The starting design is a 118-residue nanobody (VHH) that sits against a loop near the C-terminus of CutA, a cation tolerance protein from Leptospirillum. Every structure here is computed, and every verdict on binding comes from a prediction of the interface rather than a measurement.

Target sequence: MSVSLLLFSHPDVQAAEHLVRTLVEDRVIACGHLFPAGVSIYSWEGKTVRDQEVNVLVKLSRAACPVAMERIRAAHPYRVPEILSWSVEEGNPDYLEWVLSSSLLLRNEKESR

Starting nanobody: QVQLQESGGGLVQPGGSLRLSCIASGRTSDLIVMGWFRQVPGKERTFVSGIILSNDITYYVNSVKGRFTISRDRAKNTVYLQMNSLKPEDTAVYYCAARSLDLSEQYWGQGTQVTVSS

Backbone model:
């Protein structure tokens, strides 16, 4: 079992924060770091577009990635949102264990969820 | 609504093996993950192993890796925990758990006792 990173962007910082909070509470992700809003520049329908977006770096178990990606896609206002993931090769063993145990999709009885 | 029923617990000597089963019934098409927890009296229930139902990815707490194997029979809606090389510290009530697709519901079985002792 391994830890993954997941990066997504979002045009609305408050909506992104709410989404991250919900994913943490549902034990889909261990945590998400929202960076200060930045500028995305890309080509869309023949035009160069400039948008303000926040990037969110998420830590989660590899097992939870499909669920996290679908939840982010479903809640996202864009038709083609930026959602990317990749595996963590190495890390602090205690931190990796915490990420894994926090994103198992299953809750213990005390959490009643 | 989903019901989970465990079986396969019992008394076994150190180094022995047991295979736990968990049969899911009811609205099982909505489940995304099933797994096992265990509880020693007076302590909180702790994670042991899980399996993602869409792709059969498995995961384990470190203390059981290499000794326990989770698997499932898709046709029977049954999840198994093969427990090998059992130790006294594996003594606990083992609970099956399952979680729904929208993450709103988590279901538990009634538990099955595993006792590892000389």
């Amino acid at each position: 079992m391994s830890v993954s990173l997941l990066l997504f962007s979002h045009p609305d910082v408050q909506a992104a924060e709410h989404l991250v909070r919900t994913l943490v509470e549902d034990r889909v992700i261990a945590c998400g770091h929202l960076f200060p809003a930045g500028v995305s520049i890309y080509s869309w329908e023949g035009k160069t577009v400039r948008d303000q977006e926040v990037n969110v770096l998420v830590k989660l178990s590899r097992a939870a990635c499909p669920v996290a990606m679908e939840r982010i896609r479903a809640a996202h206002p864009y038709r083609v949102p930026e959602i990317l993931s990749w595996s963590v090769e190495e890390g602090n063993p205690d931190y990796l264990e915490w990420v894994l145990s926090s994103s198992l999709l299953l809750r213990n009885e005390k959490e009643s969820r | 609504q989903v019901q989970l029923q465990e079986s396969g617990g019992g008394l076994v000597q150190p180094g022995g093996s047991l295979r736990l089963s968990c049969i899911a019934s009811g609205r099982t098409s909505d489940l995304i993950v099933m797994g096992w927890f265990r509880q020693v009296p007076g302590k909180e229930r702790t994670f042991v192993s899980g399996i993602i139902l869409s792709n059969d990815i498995t995961y384990y707490v470190n203390s059981v890796k290499g000794r326990f194997t989770i698997s499932r029979d898709r046709a029977k809606n049954t999840v198994y925990l093969q427990m090998n090389s059992l130790k006294p510290e594996d003594t606990a009530v083992y609970y099956c758990a399952a979680r729904s697709l929208d993450l709103s519901e988590q279901y538990w079985g009634q538990g099955t006792q595993v006792t590892v002792s000389s």

Residues are numbered sequentially along each chain, without an antibody numbering scheme. The nanobody's framework covers much of the target loop: binder F47 meets target L104, binder F37 lies across target L106 to N108, and binder W108 rests on target N108 and E109, with binder R45 forming a salt bridge to the latter. From CDR1, V33 touches target L106. From CDR2, I52 and Y59 reach target A63 on a helix, while in CDR3, R99, L103 and Q106 span the region between target D26 and the loop. This design is the first baseline, the best so far against which each variant is judged.

With R99D in CDR3, predicted affinity is lower. The binder's arginine forms a salt bridge with target D26, hydrogen-bonds to the backbone of target D26 and L105, and lies against target R107 despite their like charges. The variant cannot be placed reliably, but a short, negative aspartate would plausibly lose that reach and repel D26.

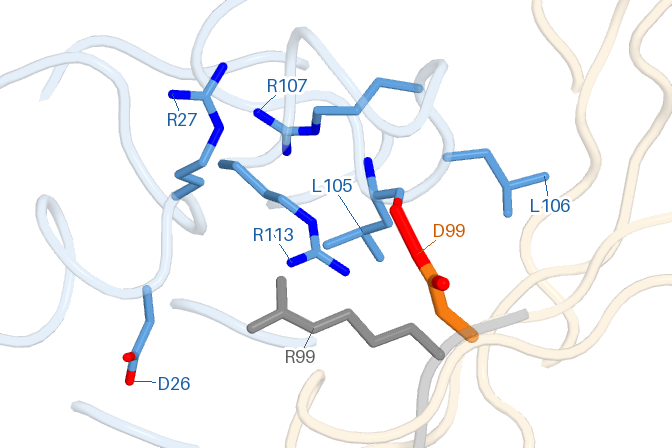
Binder R99D, with the old side chain in gray, the new one in orange, and target residues including D26, L105 and R107 in blue. Only one of the repeated predictions is pictured each time, with dashes for its possible hydrogen bonds; the description keeps to bonds found in a majority of the models.

Y59L together with Q106W comes out far behind in the prediction. Binder Y59 touches target M1, A63 and L104 and hydrogen-bonds to the L104 backbone; binder Q106 lies along target L106 and R107 and bonds to the R107 backbone. Both bonds may be lost, although no trustworthy pose emerges and the two effects cannot be separated.

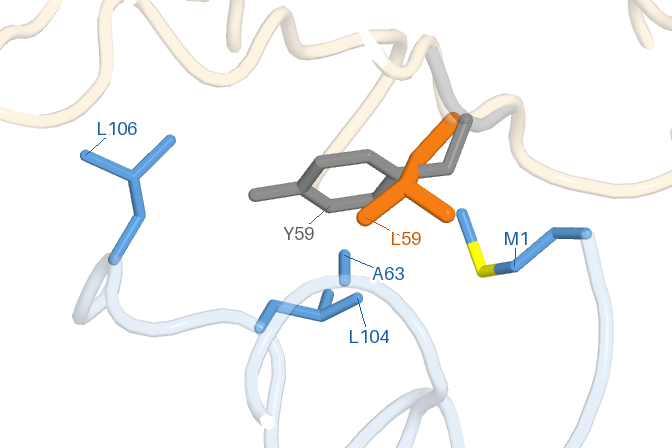
Binder Y59L, overlaid on the baseline pose near target M1, A63 and L104.

The pair I32L and R99Y is predicted to bind worse. Binder I32, in CDR1, only grazes target V67 and L105, whereas R99 is closely engaged with target D26 and the loop. That makes the tyrosine the likelier cause, an inference with no dependable structure of the variant behind it.

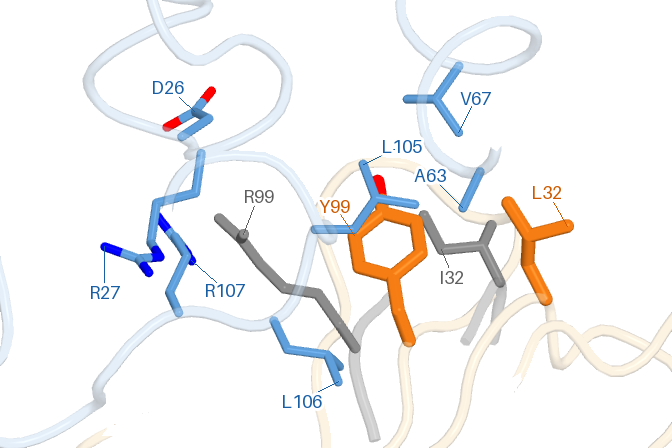
Binder R99Y and I32L among target D26, V67, L105 and R107.

Q106N is expected to be a weaker binder. Asparagine keeps the amide of glutamine but is one methylene shorter. Its placement is uncertain; a reasonable reading is that the amide needs the longer side chain to reach the backbone of target R107.

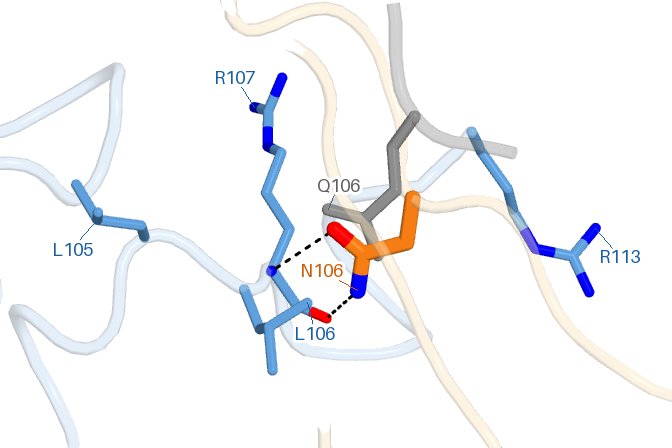
Binder Q106N beside target L105, L106 and R107.

When G35K is combined with Q106R, predicted affinity is much lower. Binder G35, in CDR1, makes only glancing contact with target L106, and there may be no room for a lysine there. Arginine, meanwhile, replaces the amide that bonds to target R107 with a charge that could repel it. Either could be responsible, and the variant's pose is unresolved.

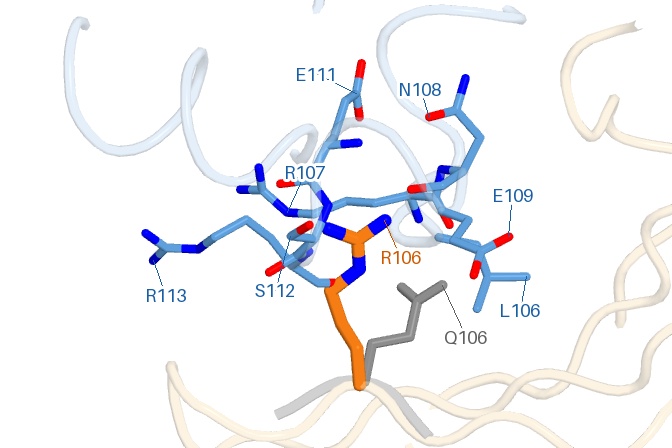
Binder Q106R, superimposed on the baseline pose near target L106, R107 and N108.

G35Y alone is predicted to bind far worse. No reliable complex is obtained, but the result shows that a residue with little contact can still matter. Having no side chain, glycine probably leaves space for target L106 or for the surrounding binder residues, space that an aromatic ring would fill.

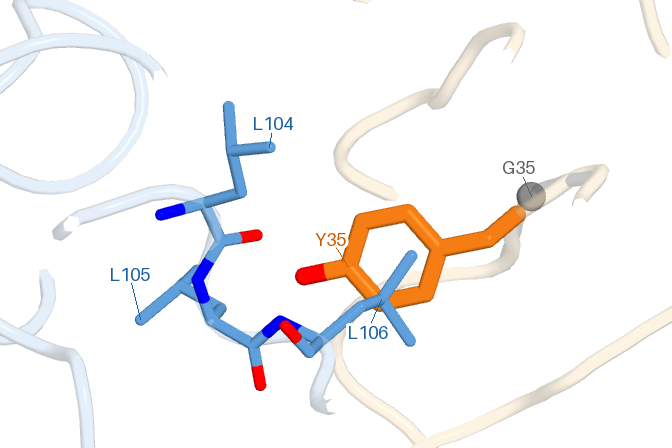
Binder G35Y, laid onto the baseline pose with target L104, L105 and L106.

The substitution R99E comes out behind in the prediction. Glutamate is longer than aspartate, yet it too cannot donate the arginine's hydrogen bonds to the target backbone. The pose is again doubtful, though the two acids together suggest that negative charge is unwelcome near target D26.

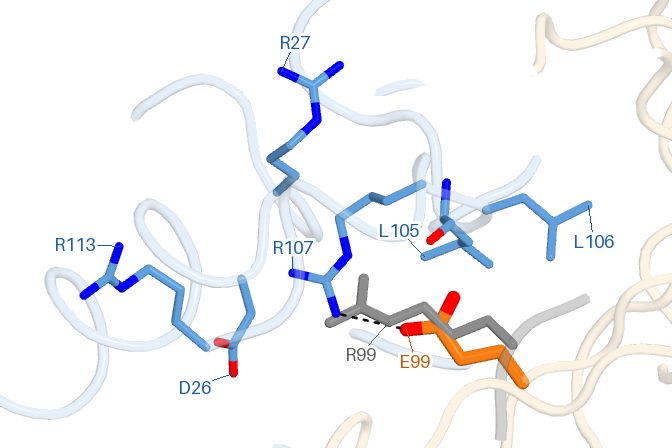
Binder R99E near target D26, L105 and R107.

With I52V in CDR2, predicted affinity is higher. Isoleucine and valine both rest against target A63, so the contacts do not explain the gain; removing one carbon may simply ease the fit. I52V is carried forward in the new baseline, where binder R99 keeps its backbone hydrogen bonds but no longer shows the salt bridge to target D26.

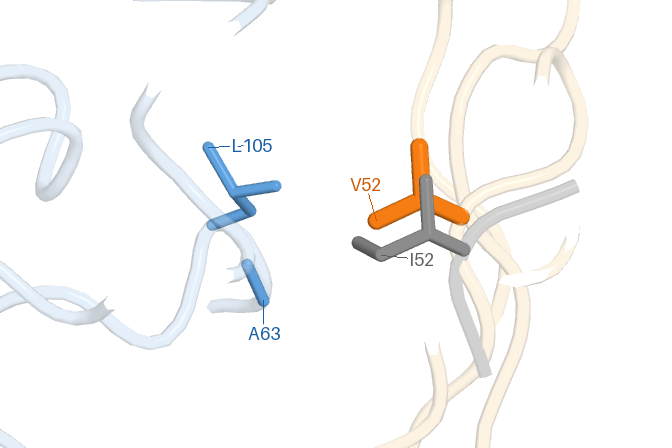
Binder I52V next to target A63 and L105.

Y59H, made on this baseline, is expected to be a weaker binder. Histidine still touches target A63 and L104, but loses the contact with target M1 and the hydrogen bond to the L104 backbone. Its smaller ring presumably cannot put a polar group where the tyrosine hydroxyl sits.

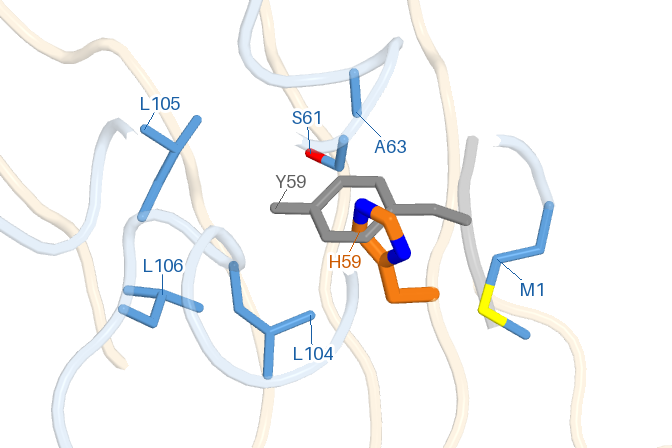
Binder Y59H with target M1, A63 and L104.

Y59W with R99V is predicted to bind much worse. Tryptophan stays against target A63 and L104 while giving up target M1 and the backbone bond. Valine finds target L106, but loses the arginine's bonds to target D26 and L105 and its contact with target R107. Two parts of the interface thus lose hydrogen bonds at once, and this variant alone cannot apportion the cost.

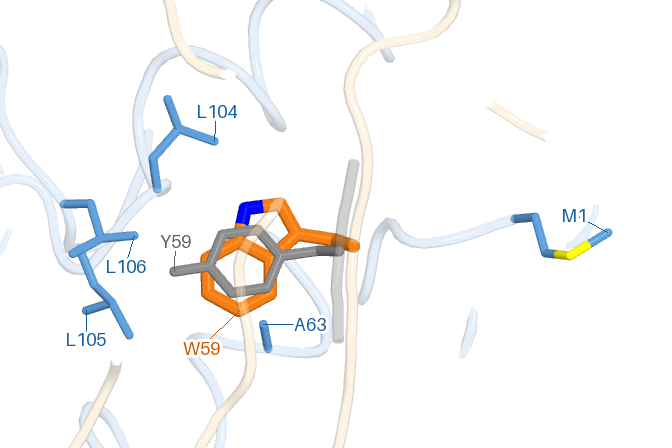
Binder Y59W beside target M1, A63 and L104.

R99M leaves predicted affinity about the same, and the baseline keeps its arginine. Methionine merely brushes target L105, L106 and R107, the backbone bonds disappear, and binder L103 loses its contact with target D26. The contacts do not explain why this costs so little. It suggests that the arginine's bonds are dispensable if the replacement is long, flexible and uncharged, perhaps because repulsion from target R107 is also relieved.

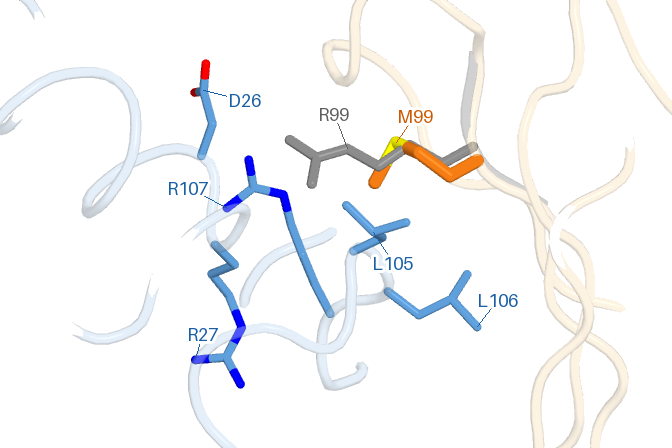
Binder R99M among target D26, L105, L106 and R107.

On its own, Y59W comes out behind in the prediction. The larger ring again retains target A63 and L104 without the M1 contact or the backbone hydrogen bond, so extra aromatic surface seems not to compensate. The loss is smaller than with R99V alongside, which implies that valine adds a penalty in that pair.

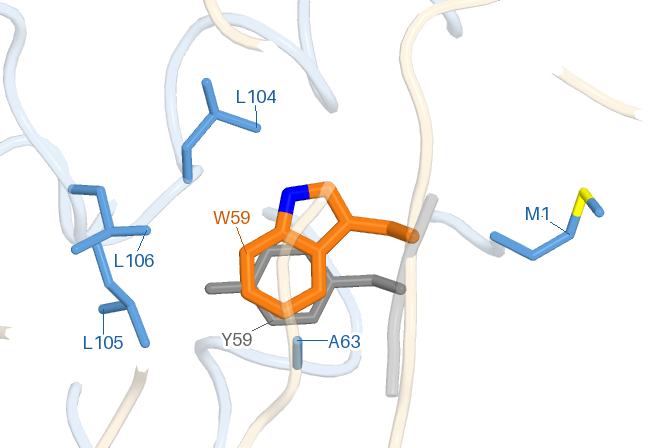
Binder Y59W near target M1, A63, L104 and L105.

For I57R in CDR2, predicted affinity is lower. Isoleucine lies against target A63, whereas arginine settles beside target R62, bringing two positive charges together. Contacts shift elsewhere too: binder N62 gains contact and a backbone hydrogen bond with target E97, and binder Y59 reaches target L100 but loses its bond to target L104. The repulsion and the lost bond probably outweigh the additions.

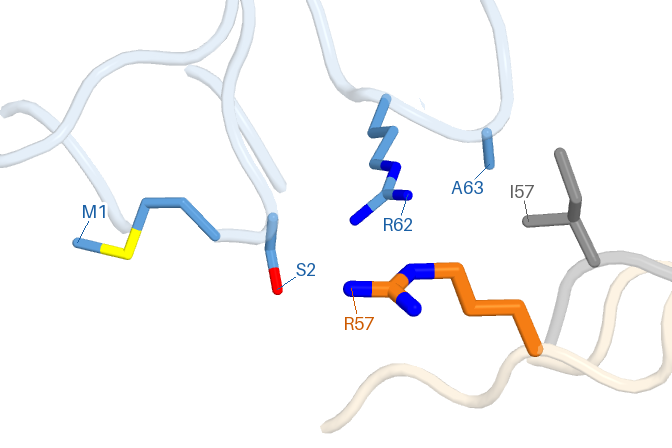
Binder I57R with target M1, R62 and A63.

Y59F is predicted to bind worse. Phenylalanine preserves the contacts with target M1, A63 and L104, and lacks only the hydroxyl and its hydrogen bond to the L104 backbone. This clean comparison points to that bond as the feature that histidine and tryptophan also fail to supply.

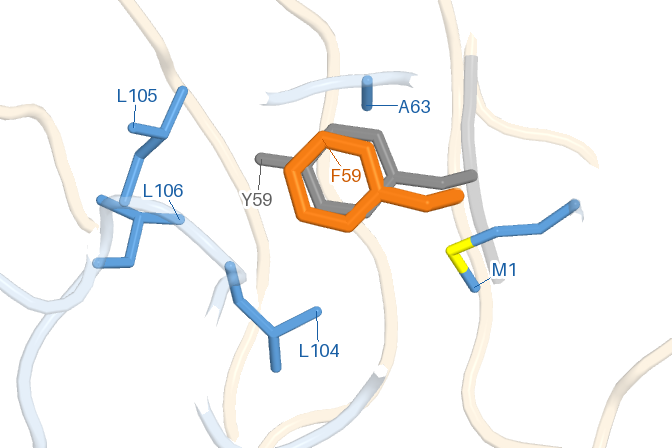
Binder Y59F against target M1, A63 and L104.

The CDR1 variant M34D is expected to be a weaker binder. Both residues only skim target L106, so the interface contacts offer no explanation. This position usually points into a nanobody's core, where a buried charge could disturb the support for neighboring residues.

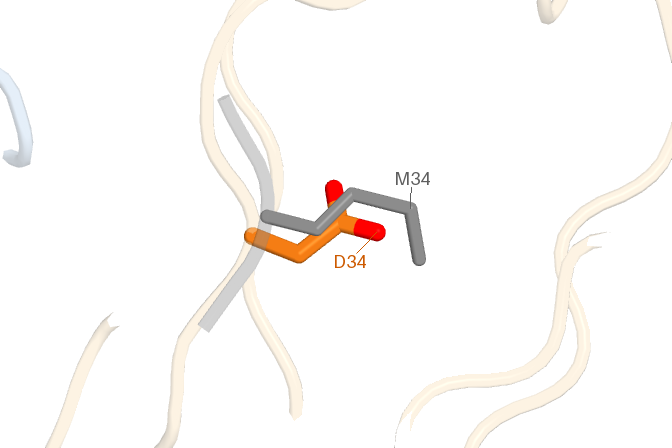
Binder M34D, with no target residue near enough to be drawn.

Combining Y59I and R99Y makes predicted affinity far lower. Isoleucine has no hydroxyl to offer the backbone of target L104, and tyrosine puts a rigid ring where the flexible arginine runs between target D26 and R107. Both may contribute, but the variant has no credible pose in which to check.

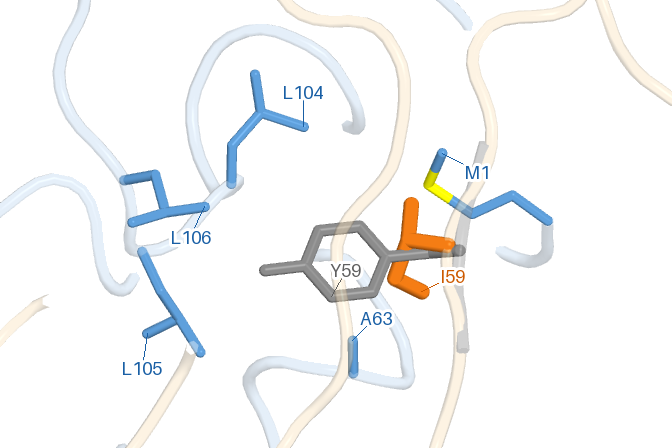
Binder Y59I, overlaid on the baseline pose beside target M1, A63 and L104.

G35M comes out far behind in the prediction. Methionine is flexible and hydrophobic, in principle a good partner for target L106, which the glycine scarcely reaches. Yet the complex cannot be placed with confidence, as with lysine and tyrosine here. Since these side chains differ so much in chemistry, bulk is the likely common problem.

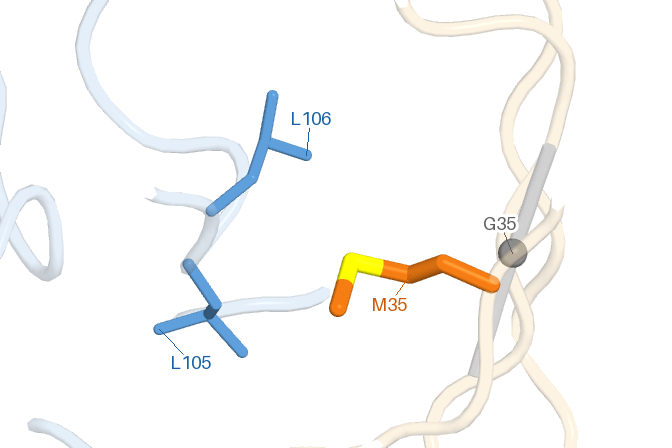
Binder G35M near target L105 and L106.

I32L together with L103Y is expected to be a much stronger binder. At binder position 32, leucine rests on target V67 just as isoleucine does in the current baseline. At position 103, tyrosine keeps the leucine's contact with target D26 and extends to target V28 and R71. Elsewhere, binder I57 gains target P66, while binder V52 eases away from target A63. An aromatic ring suits both a valine and the long side chain of an arginine, so L103Y is the more plausible source of the gain, although no variant isolates it. Both substitutions join I52V in the baseline.

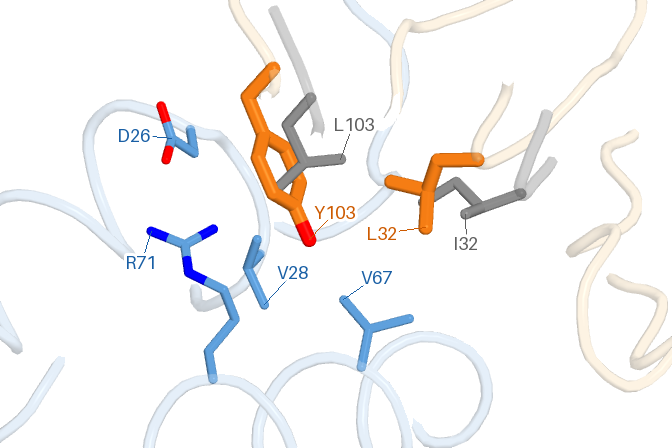
Binder L103Y and I32L with target D26, V28, V67 and R71.

V52W paired with Y103N is predicted to bind far worse. Where valine only lightly touches the target, tryptophan presses against target A63, A64, V67, L104 and L105. Asparagine, however, gives up the tyrosine's hold on target D26, V28 and R71 and finds no lasting partner. Binder L32 and R99 gain contact with target L105, and binder L101 with target R71, while binder I57 loses target P66. New contacts therefore need not mean a better prediction: the missing tyrosine, crowding by tryptophan, or both may dominate.

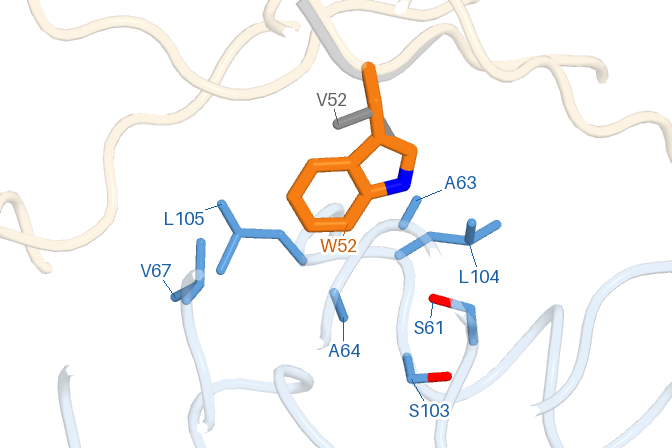
Binder V52W, with the baseline nanobody laid onto the new pose, near target A63, V67, L104 and L105.

The best design overall carries I32L, I52V and L103Y. It is predicted to bind far better than the starting nanobody, and its modelled interface is of moderate confidence.

Final nanobody: QVQLQESGGGLVQPGGSLRLSCIASGRTSDLLVMGWFRQVPGKERTFVSGIVLSNDITYYVNSVKGRFTISRDRAKNTVYLQMNSLKPEDTAVYYCAARSLDYSEQYWGQGTQVTVSS

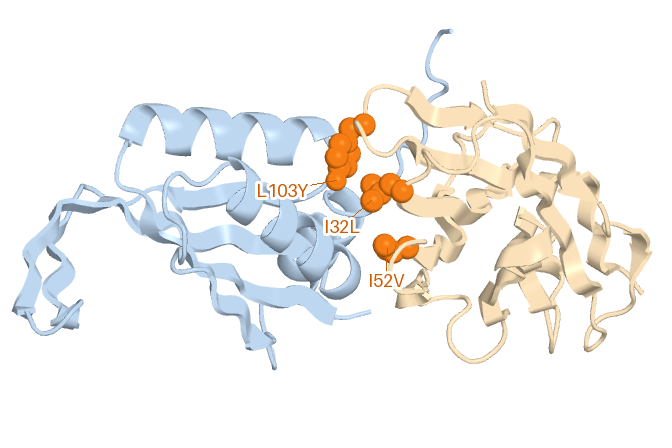
The whole final complex, with the target in pale blue, the binder in pale orange, and the side chains that differ from the start as orange spheres.

Against CutA, the predictions favor a binder that covers the target loop from L104 to E109 with hydrophobic side chains and hydrogen-bonds to its backbone. Binder V33, F37, F47 and W108 provide the cover, and R45 adds a backbone hydrogen bond with target N108, though none of these is tested by substitution. Binder position 59 favors tyrosine, whose hydroxyl reaches target L104, and position 106 favors glutamine, apparently for its reach to target R107. At binder position 99, a long, flexible arginine or methionine serves about equally well.

Beyond the loop, the predictions favor tyrosine at binder position 103, spread over target D26, V28 and R71, in combination with binder L32 against target V67. Near target A63 they prefer modest aliphatic side chains, valine at binder position 52 and isoleucine at 57. They disfavor bulk in place of binder G35, acids at positions 34 and 99, an arginine at 57 facing target R62, and even conservative substitutions such as Y59F and Q106N that remove or shorten a group bonded to the target's backbone.